Mutating a minibinder against a Psychrosphaera DUF3293 protein

The target is a DUF3293 domain-containing protein from Psychrosphaera.

Target sequence: MSLESSELINLYSETVFCFTGEASEIPNPCAIITAYNPKSKLFSDKHNKTANDALEQDISEVYYLPVDGASIDKTHQEPSFMVQISKPAAVGLAEKYNQNAIYWLEGDDLHIVPVLMEGDEISIGSFQRRVQSNDY

Starting binder sequence: MSVFEKVEKLVKEGKVEELFDVLMDLIDKGENEKLREALKIIAESDEDEELNFVIYVFYSKLEKNN

Computed backbone of the complex, before any changes:
Amino acid sequence: MSLESSELINLYSETVFCFTGEASEIPNPCAIITAYNPKSKLFSDKHNKTANDALEQDISEVYYLPVDGASIDKTHQEPSFMVQISKPAAVGLAEKYNQNAIYWLEGDDLHIVPVLMEGDEISIGSFQRRVQSNDY
Amino acid sequence: MSVFEKVEKLVKEGKVEELFDVLMDLIDKGENEKLREALKIIAESDEDEELNFVIYVFYSKLEKNN
């Protein structure tokens, strides 16, 4: 089942970002990308981890750090990477892994950048307001 | 049926999760040459190019194992 672009934008806009490790310097500007759930279709954890390992190998020569993109109630999580690469390179990686969109962070302004989904890049506001801890 | 016939059938039927399982099993068994052939079959059978990410993921696995 595929989602309409407006439904995907709502899902991406409601995502929070969780850091579980020791504080690291967040790259800025950066992309936030994942290989989880290609085309927003639910895959098993084993398959998603296999795909993310391949993505992590692709970005191994640049600065990156892990981040979880999650629903507010944290019942759904997608392990992701904040990656210090150009926006066109991040779009290329997202295309490679069949991803509907990426996030682009510049300053505190977070954008949704459609890749396979239709639509224009939009700002969704503050990244910092979407940062949460995993202490629930 | 052979693993190659199964791969071709799964590609044509669009059963991506089952295709992943078959390819993972080949990795788990160390069947690198069969995996290379399976990926070639996927590339040849995937007329809409919907499975390129599968090919990339498992070629990445082959490179890591070399």

All structures and binding outcomes here are computed predictions, and none has been measured in an experiment.

1. Each candidate is compared with the template, the best design so far, which is initially the starting binder. Binder Glu17, on helix 2, lies against target Phe43 and His47 and hydrogen-bonds to His47 and the Ser44 backbone. In which direction does mutating glutamate 17 to aspartate push binding? Prediction: Downward. The candidate has no reliable bound position, so its contacts are unknown. Aspartate keeps the charge but is one carbon shorter, and may not reach the same hydrogen-bond partners. The template stays.

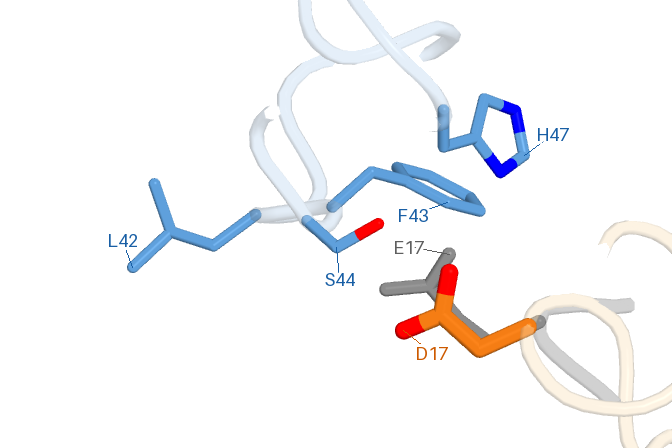
Glutamate 17 to aspartate, with the old side chain gray, the new one orange, and target Leu42, Phe43, Ser44 and His47 blue. These views use one predicted model apiece and draw its polar contacts as dashes; a bond that most other predictions lack is treated as absent in the text.

2. Binder Ser60, on helix 4, touches target Ala54 and hydrogen-bonds to Gln57. After mutating serine 60 to valine, how well does this binder bind? Prediction: Probably better than before. Valine keeps the Ala54 contact without the hydrogen bond. Binder Phe53 now reaches target Ala51, and binder Tyr56 touches and hydrogen-bonds to target Asp58. Meanwhile, binder Glu50 loses its backbone hydrogen bond to target Asn98, and binder Val57 leaves target Thr50 and Ala54. A small nonpolar side chain likely suits the alanine methyl group, though the shifted contacts may also contribute. Val60 enters the template.

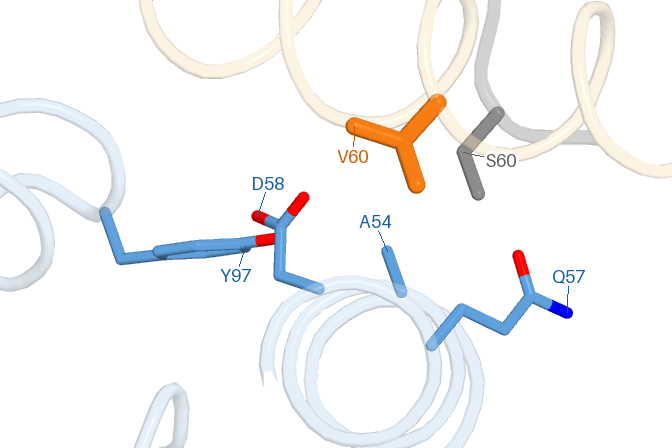
Serine 60 to valine, beside target Ala54, Gln57, Asp58 and Tyr97.

3. Binder Phe53, on helix 4, nestles among target Pro38, Phe43, Ala51, Tyr97 and Asn98. What is the binding outcome of phenylalanine 53 to methionine? Prediction: A large reduction. No dependable complex emerges. Methionine is also hydrophobic, but its flexible chain probably cannot replace a flat, rigid ring against the target's proline and aromatic side chains. The template keeps Phe53.

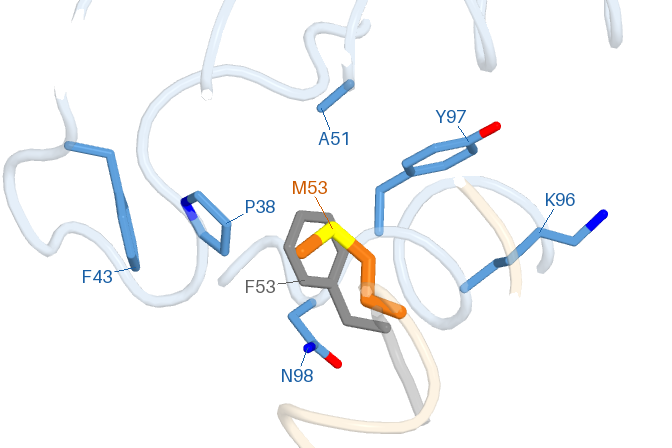
Phenylalanine 53 to methionine, among target Pro38, Phe43, Ala51, Tyr97 and Asn98.

4. Binder Phe20, on helix 2, rests against target Phe43, His47 and Thr50. Gain, loss or no change from phenylalanine 20 to tryptophan? Prediction: A large loss. The binder's placement becomes uncertain. Tryptophan preserves aromatic character, but its fused rings may be too bulky for the space between binder and target. The mutation is dropped.

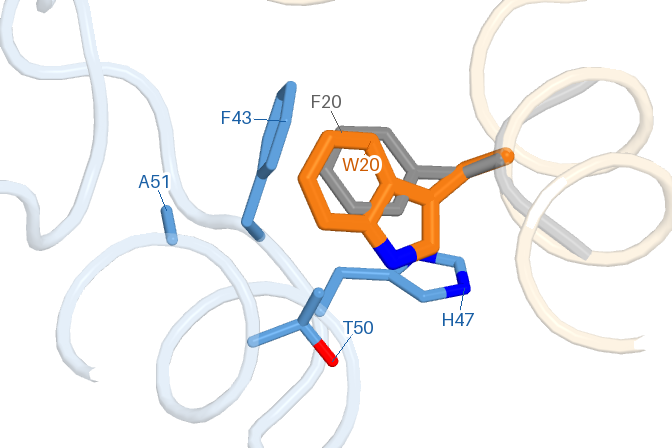
Phenylalanine 20 to tryptophan, overlaid on the template's pose near target Phe43, His47 and Thr50.

5. In the current template, binder Glu17 touches and hydrogen-bonds to target His47. Is glutamate 17 to histidine affinity-enhancing, affinity-reducing or affinity-neutral? Prediction: Strongly affinity-reducing. The complex is too uncertain to show new contacts. A mostly neutral ring is plausibly a poorer partner for the target histidine than a negatively charged carboxylate. The template is unchanged.

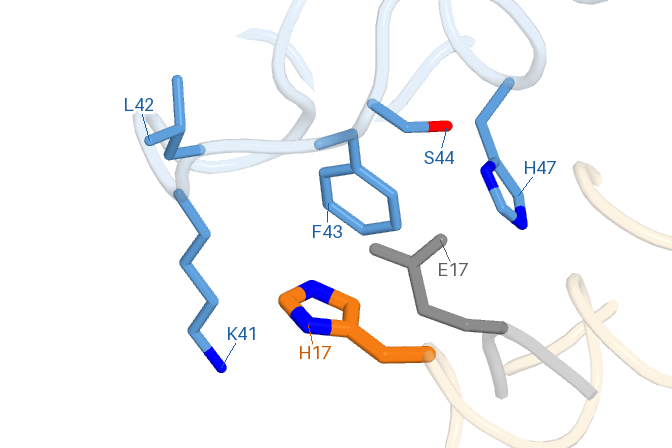
Glutamate 17 to histidine, near target Phe43, Ser44 and His47.

6. Binder Phe58, on helix 4, only grazes target Thr50. In which direction does phenylalanine 58 to histidine push binding? Prediction: Sharply downward. The candidate finds no convincing position on the target, a result that so slight a contact does not explain. Perhaps the phenyl ring supports the packing of the binder's own helices, which a smaller, more polar ring could disturb. Phe58 stays.

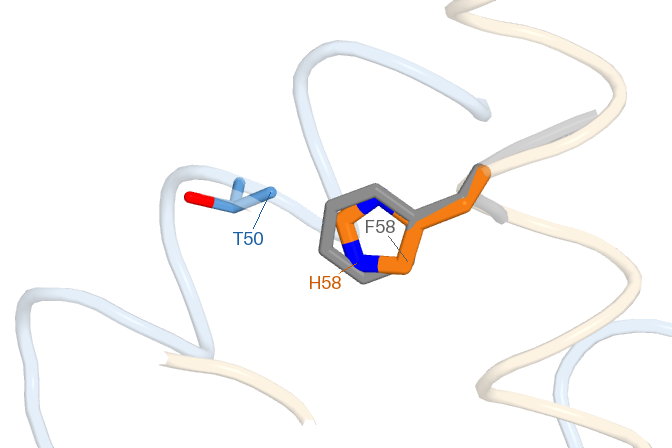
Phenylalanine 58 to histidine, overlaid on the template's pose beside target Thr50.

7. Binder Phe53 contacts target Pro38, Phe43, Ala51, Tyr97 and Asn98. After mutating phenylalanine 53 to tyrosine, how well does this binder bind? Prediction: Probably less well than before. Tyrosine loses Phe43 and Ala51, and instead touches and hydrogen-bonds to target His47. Binder Glu17 and Asp21 both lose their hydrogen bonds to that histidine, with Glu17 turning to target Ser44, while binder Glu50 regains its backbone bond to target Asn98. The added hydroxyl seems to disrupt nonpolar packing and compete with existing partners of His47. The template stands.

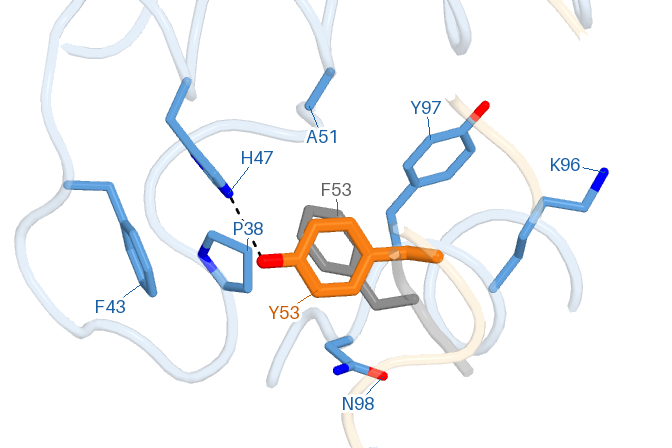
Phenylalanine 53 to tyrosine, among target Pro38, Phe43, His47, Ala51 and Tyr97.

8. On binder helix 4, Val60 touches target Ala54 and Lys61 touches target Thr50. What is the binding outcome of valine 60 to tryptophan together with lysine 61 to glutamate? Prediction: A large reduction. No trustworthy bound arrangement results. Tryptophan may crowd the target helix, and glutamate may be repelled by target Asp53, but the effects cannot be separated. Neither mutation is kept.

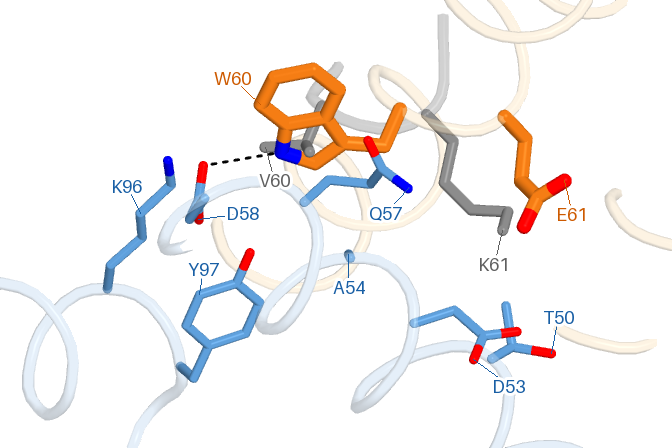
Valine 60 to tryptophan and lysine 61 to glutamate, near target Thr50, Asp53, Ala54 and Asp58.

9. The ring of binder Phe20 meets target Phe43, His47 and Thr50. Gain, loss or no change from phenylalanine 20 to tyrosine? Prediction: A large loss. The binder cannot be placed with confidence. The hydroxyl may lack room or a hydrogen-bond partner. Together with the tryptophan result, this suggests a site closely fitted to a plain phenyl ring, which the template retains.

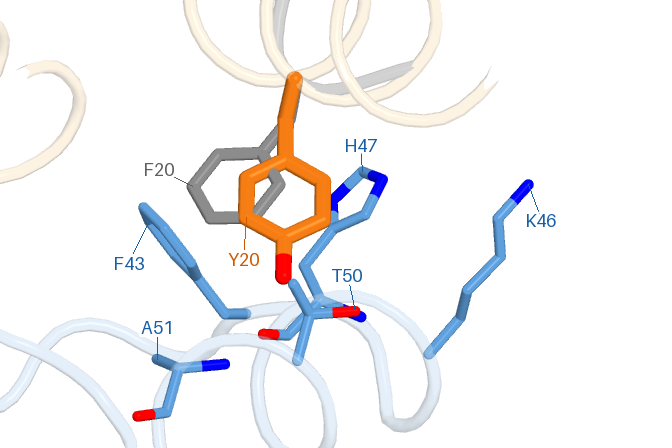
Phenylalanine 20 to tyrosine, overlaid on the template's pose near target Phe43, His47 and Thr50.

10. Binder Tyr56, on helix 4, lies against target Asp58, Lys96 and Tyr97 and hydrogen-bonds to Asp58. Is tyrosine 56 to lysine affinity-enhancing, affinity-reducing or affinity-neutral? Prediction: Strongly affinity-reducing. The bound geometry is unresolved. Lysine could in principle pair with the aspartate, but it probably sacrifices the ring's broad packing surface and brings a positive charge near target Lys96. Tyr56 remains.

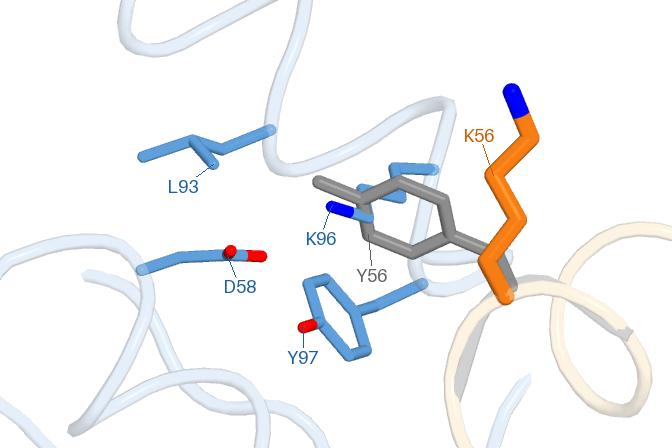
Tyrosine 56 to lysine, beside target Asp58, Leu93, Lys96 and Tyr97.

11. Binder Phe58 makes only glancing contact with target Thr50. In which direction does phenylalanine 58 to threonine push binding? Prediction: Steeply downward. There is no reliable complex, and again the interface contacts offer no explanation. Like histidine, threonine is smaller and more polar than phenylalanine, consistent with a role for this ring in the binder's own fold. The template stays.

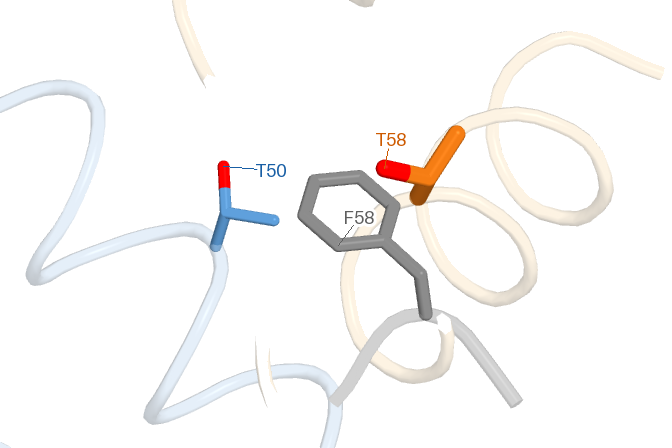
Phenylalanine 58 to threonine, beside target Thr50.

12. Binder Phe53 sits among target Pro38, Phe43, Ala51, Tyr97 and Asn98, while binder Phe58 brushes target Thr50. After phenylalanine 53 to asparagine and phenylalanine 58 to tyrosine, how well does this binder bind? Prediction: Probably far less well than before. Its position on the target is unclear. Small, polar asparagine likely leaves the hydrophobic site underfilled, but both positions have been sensitive, so either mutation could be responsible. Both are discarded.

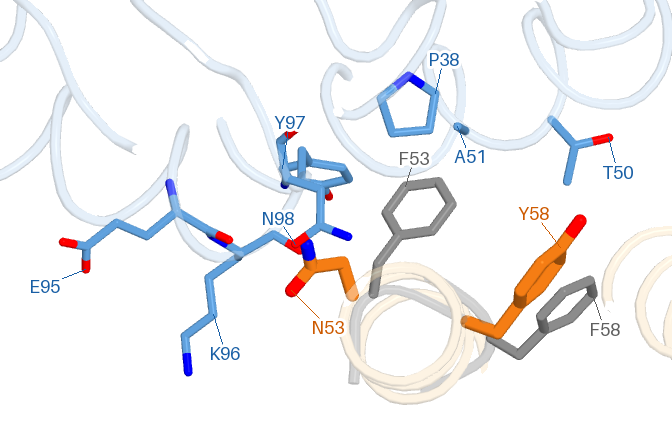
Phenylalanine 53 to asparagine and phenylalanine 58 to tyrosine, overlaid on the template's pose near target Pro38, Thr50 and Tyr97.

13. Binder Glu17 leans on target His47 and shares a hydrogen bond with it. What is the binding outcome of glutamate 17 to leucine? Prediction: A large reduction. No well-defined interface appears. Leucine's side chain has neither charge nor hydrogen-bonding groups, and this result, like that for histidine, suggests that the site prefers an acid. The template is unchanged.

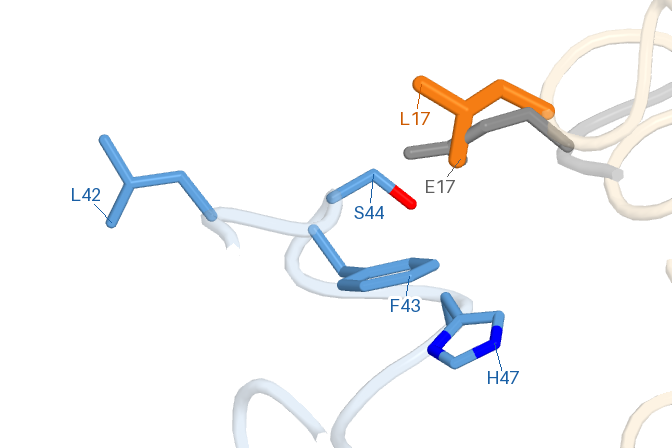
Glutamate 17 to leucine, near target Phe43, Ser44 and His47.

14. Binder Met24, on helix 2, touches target Lys46 and Thr50. Gain, loss or no change from methionine 24 to isoleucine? Prediction: Gain. Isoleucine touches the same residues, so the contacts alone do not account for the difference. Its compact, branched side chain may fit their nonpolar portions more snugly, or give up less freedom on binding. Ile24 joins Val60 in the template.

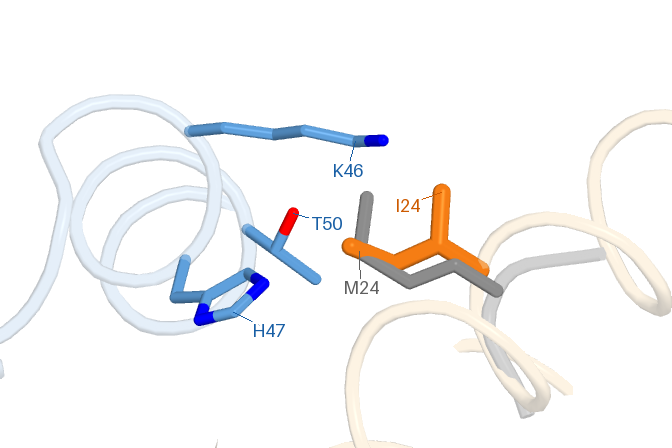
Methionine 24 to isoleucine, beside target Lys46, His47 and Thr50.

15. Binder Glu17 touches and hydrogen-bonds to target His47, whereas binder Glu49, on helix 4, has no consistent target partner. Is glutamate 17 to aspartate with glutamate 49 to aspartate affinity-enhancing, affinity-reducing or affinity-neutral? Prediction: Affinity-enhancing. Asp17 still touches His47, without the hydrogen bond. Asp49 lies against target Lys39, forms a salt bridge with it, and makes a backbone hydrogen bond to target Asn98. Binder Glu50 gains a salt bridge with target Lys41. Since Asp17 alone was unfavorable earlier, these new loop contacts are a plausible cause, but the template has changed since then and Asp49 is not tested alone. Both mutations are carried forward.

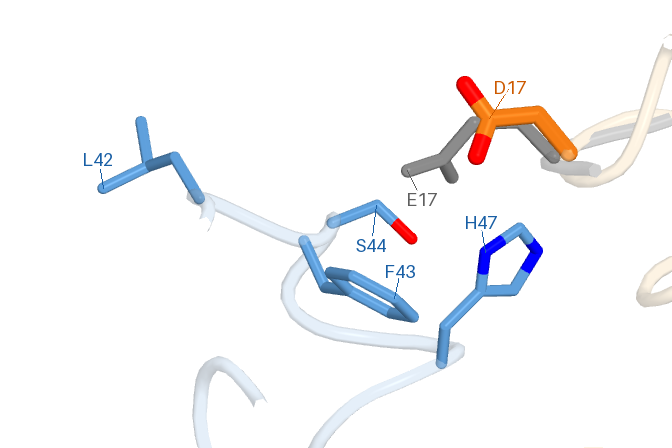
Glutamate 17 to aspartate, near target Leu42, Phe43, Ser44 and His47.

16. Binder Ile24 contacts target Lys46 and Thr50, and binder Lys61 contacts target Thr50 and Ala54. In which direction do isoleucine 24 to leucine and lysine 61 to arginine push binding? Prediction: Downward. Leu24 keeps the same partners, Arg61 keeps Ala54 but loses Thr50, and binder Val60 picks up target Gln57. Packing around Thr50 may be poorer, although neither mutation can be singled out. The template keeps Ile24 and Lys61.

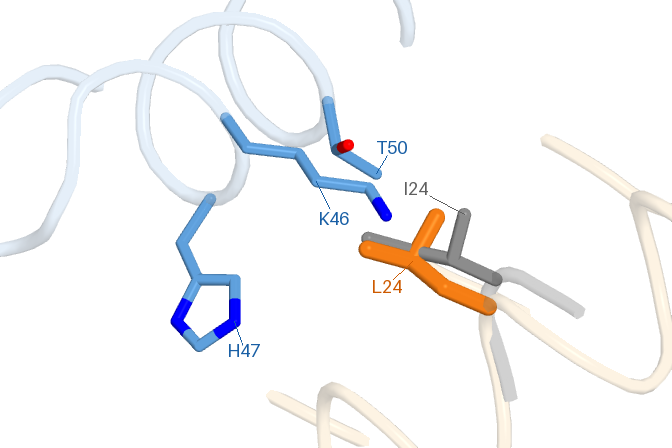
Isoleucine 24 to leucine, beside target Lys46, His47 and Thr50.

17. Binder Asp17 touches target His47, and binder Phe53 meets target Pro38, Phe43, Ala51, Tyr97 and Asn98. After aspartate 17 to leucine and phenylalanine 53 to leucine, how well does this binder bind? Prediction: Probably far less well than before. No credible placement is found. Losing the acid and losing the ring may both contribute, as each kind of change was unfavorable separately. Neither mutation is adopted.

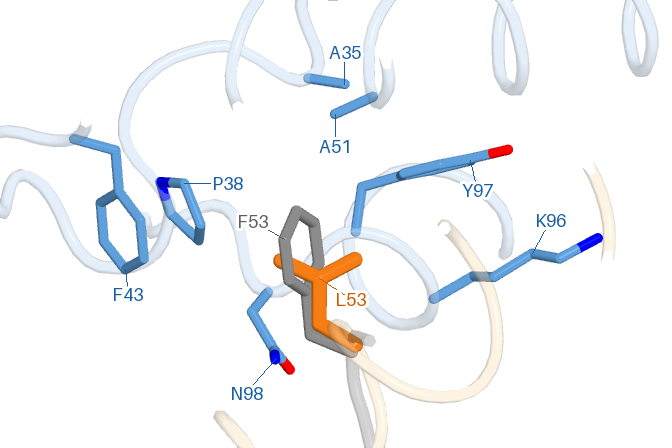
Phenylalanine 53 to leucine, among target Pro38, Phe43, Ala51, Tyr97 and Asn98.

The best design overall is candidate 15, which combines glutamate 17 to aspartate, methionine 24 to isoleucine, glutamate 49 to aspartate and serine 60 to valine. It is predicted to bind far better than the starting binder, with a confidently modelled interface.

Final binder sequence: MSVFEKVEKLVKEGKVDELFDVLIDLIDKGENEKLREALKIIAESDEDDELNFVIYVFYVKLEKNN

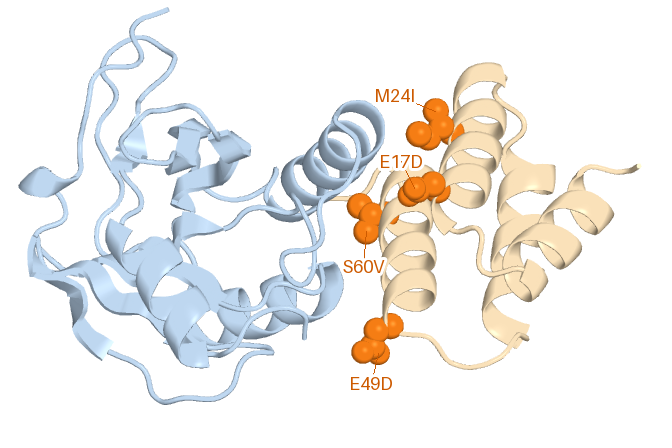
The final complex, with the target pale blue, the binder pale orange, and side chains that differ from the start as orange spheres.

Against this target, the predictions favor an aromatic center presented by binder helices 2 and 4. Phenylalanine is preferred at position 20, against target Phe43, His47 and Thr50, and at position 53, among target Pro38, Phe43, Ala51, Tyr97 and Asn98. Tyrosine at 56 supplies both packing and a hydrogen bond to target Asp58. Compact, branched nonpolar residues suit the target helix, with isoleucine at 24 against Lys46 and Thr50, and valine at 60 against Ala54. Phenylalanine at 58 is also favored despite its limited contact, possibly to support the fold.

Around this center, the predictions favor acidic binder residues, with positions 17 and 21 facing target His47, and positions 49 and 50 pairing with the target's loop residues Lys39 and Lys41. Aspartate at 17 is supported only alongside aspartate at 49. The changes to avoid are removing the acid at 17, enlarging the ring at 20, adding a hydroxyl at 20 or 53, giving up the ring at 53 or 56, and putting smaller polar residues at 58. Lysine remains the safer choice at 61, though its replacements are tested only in combination with other mutations.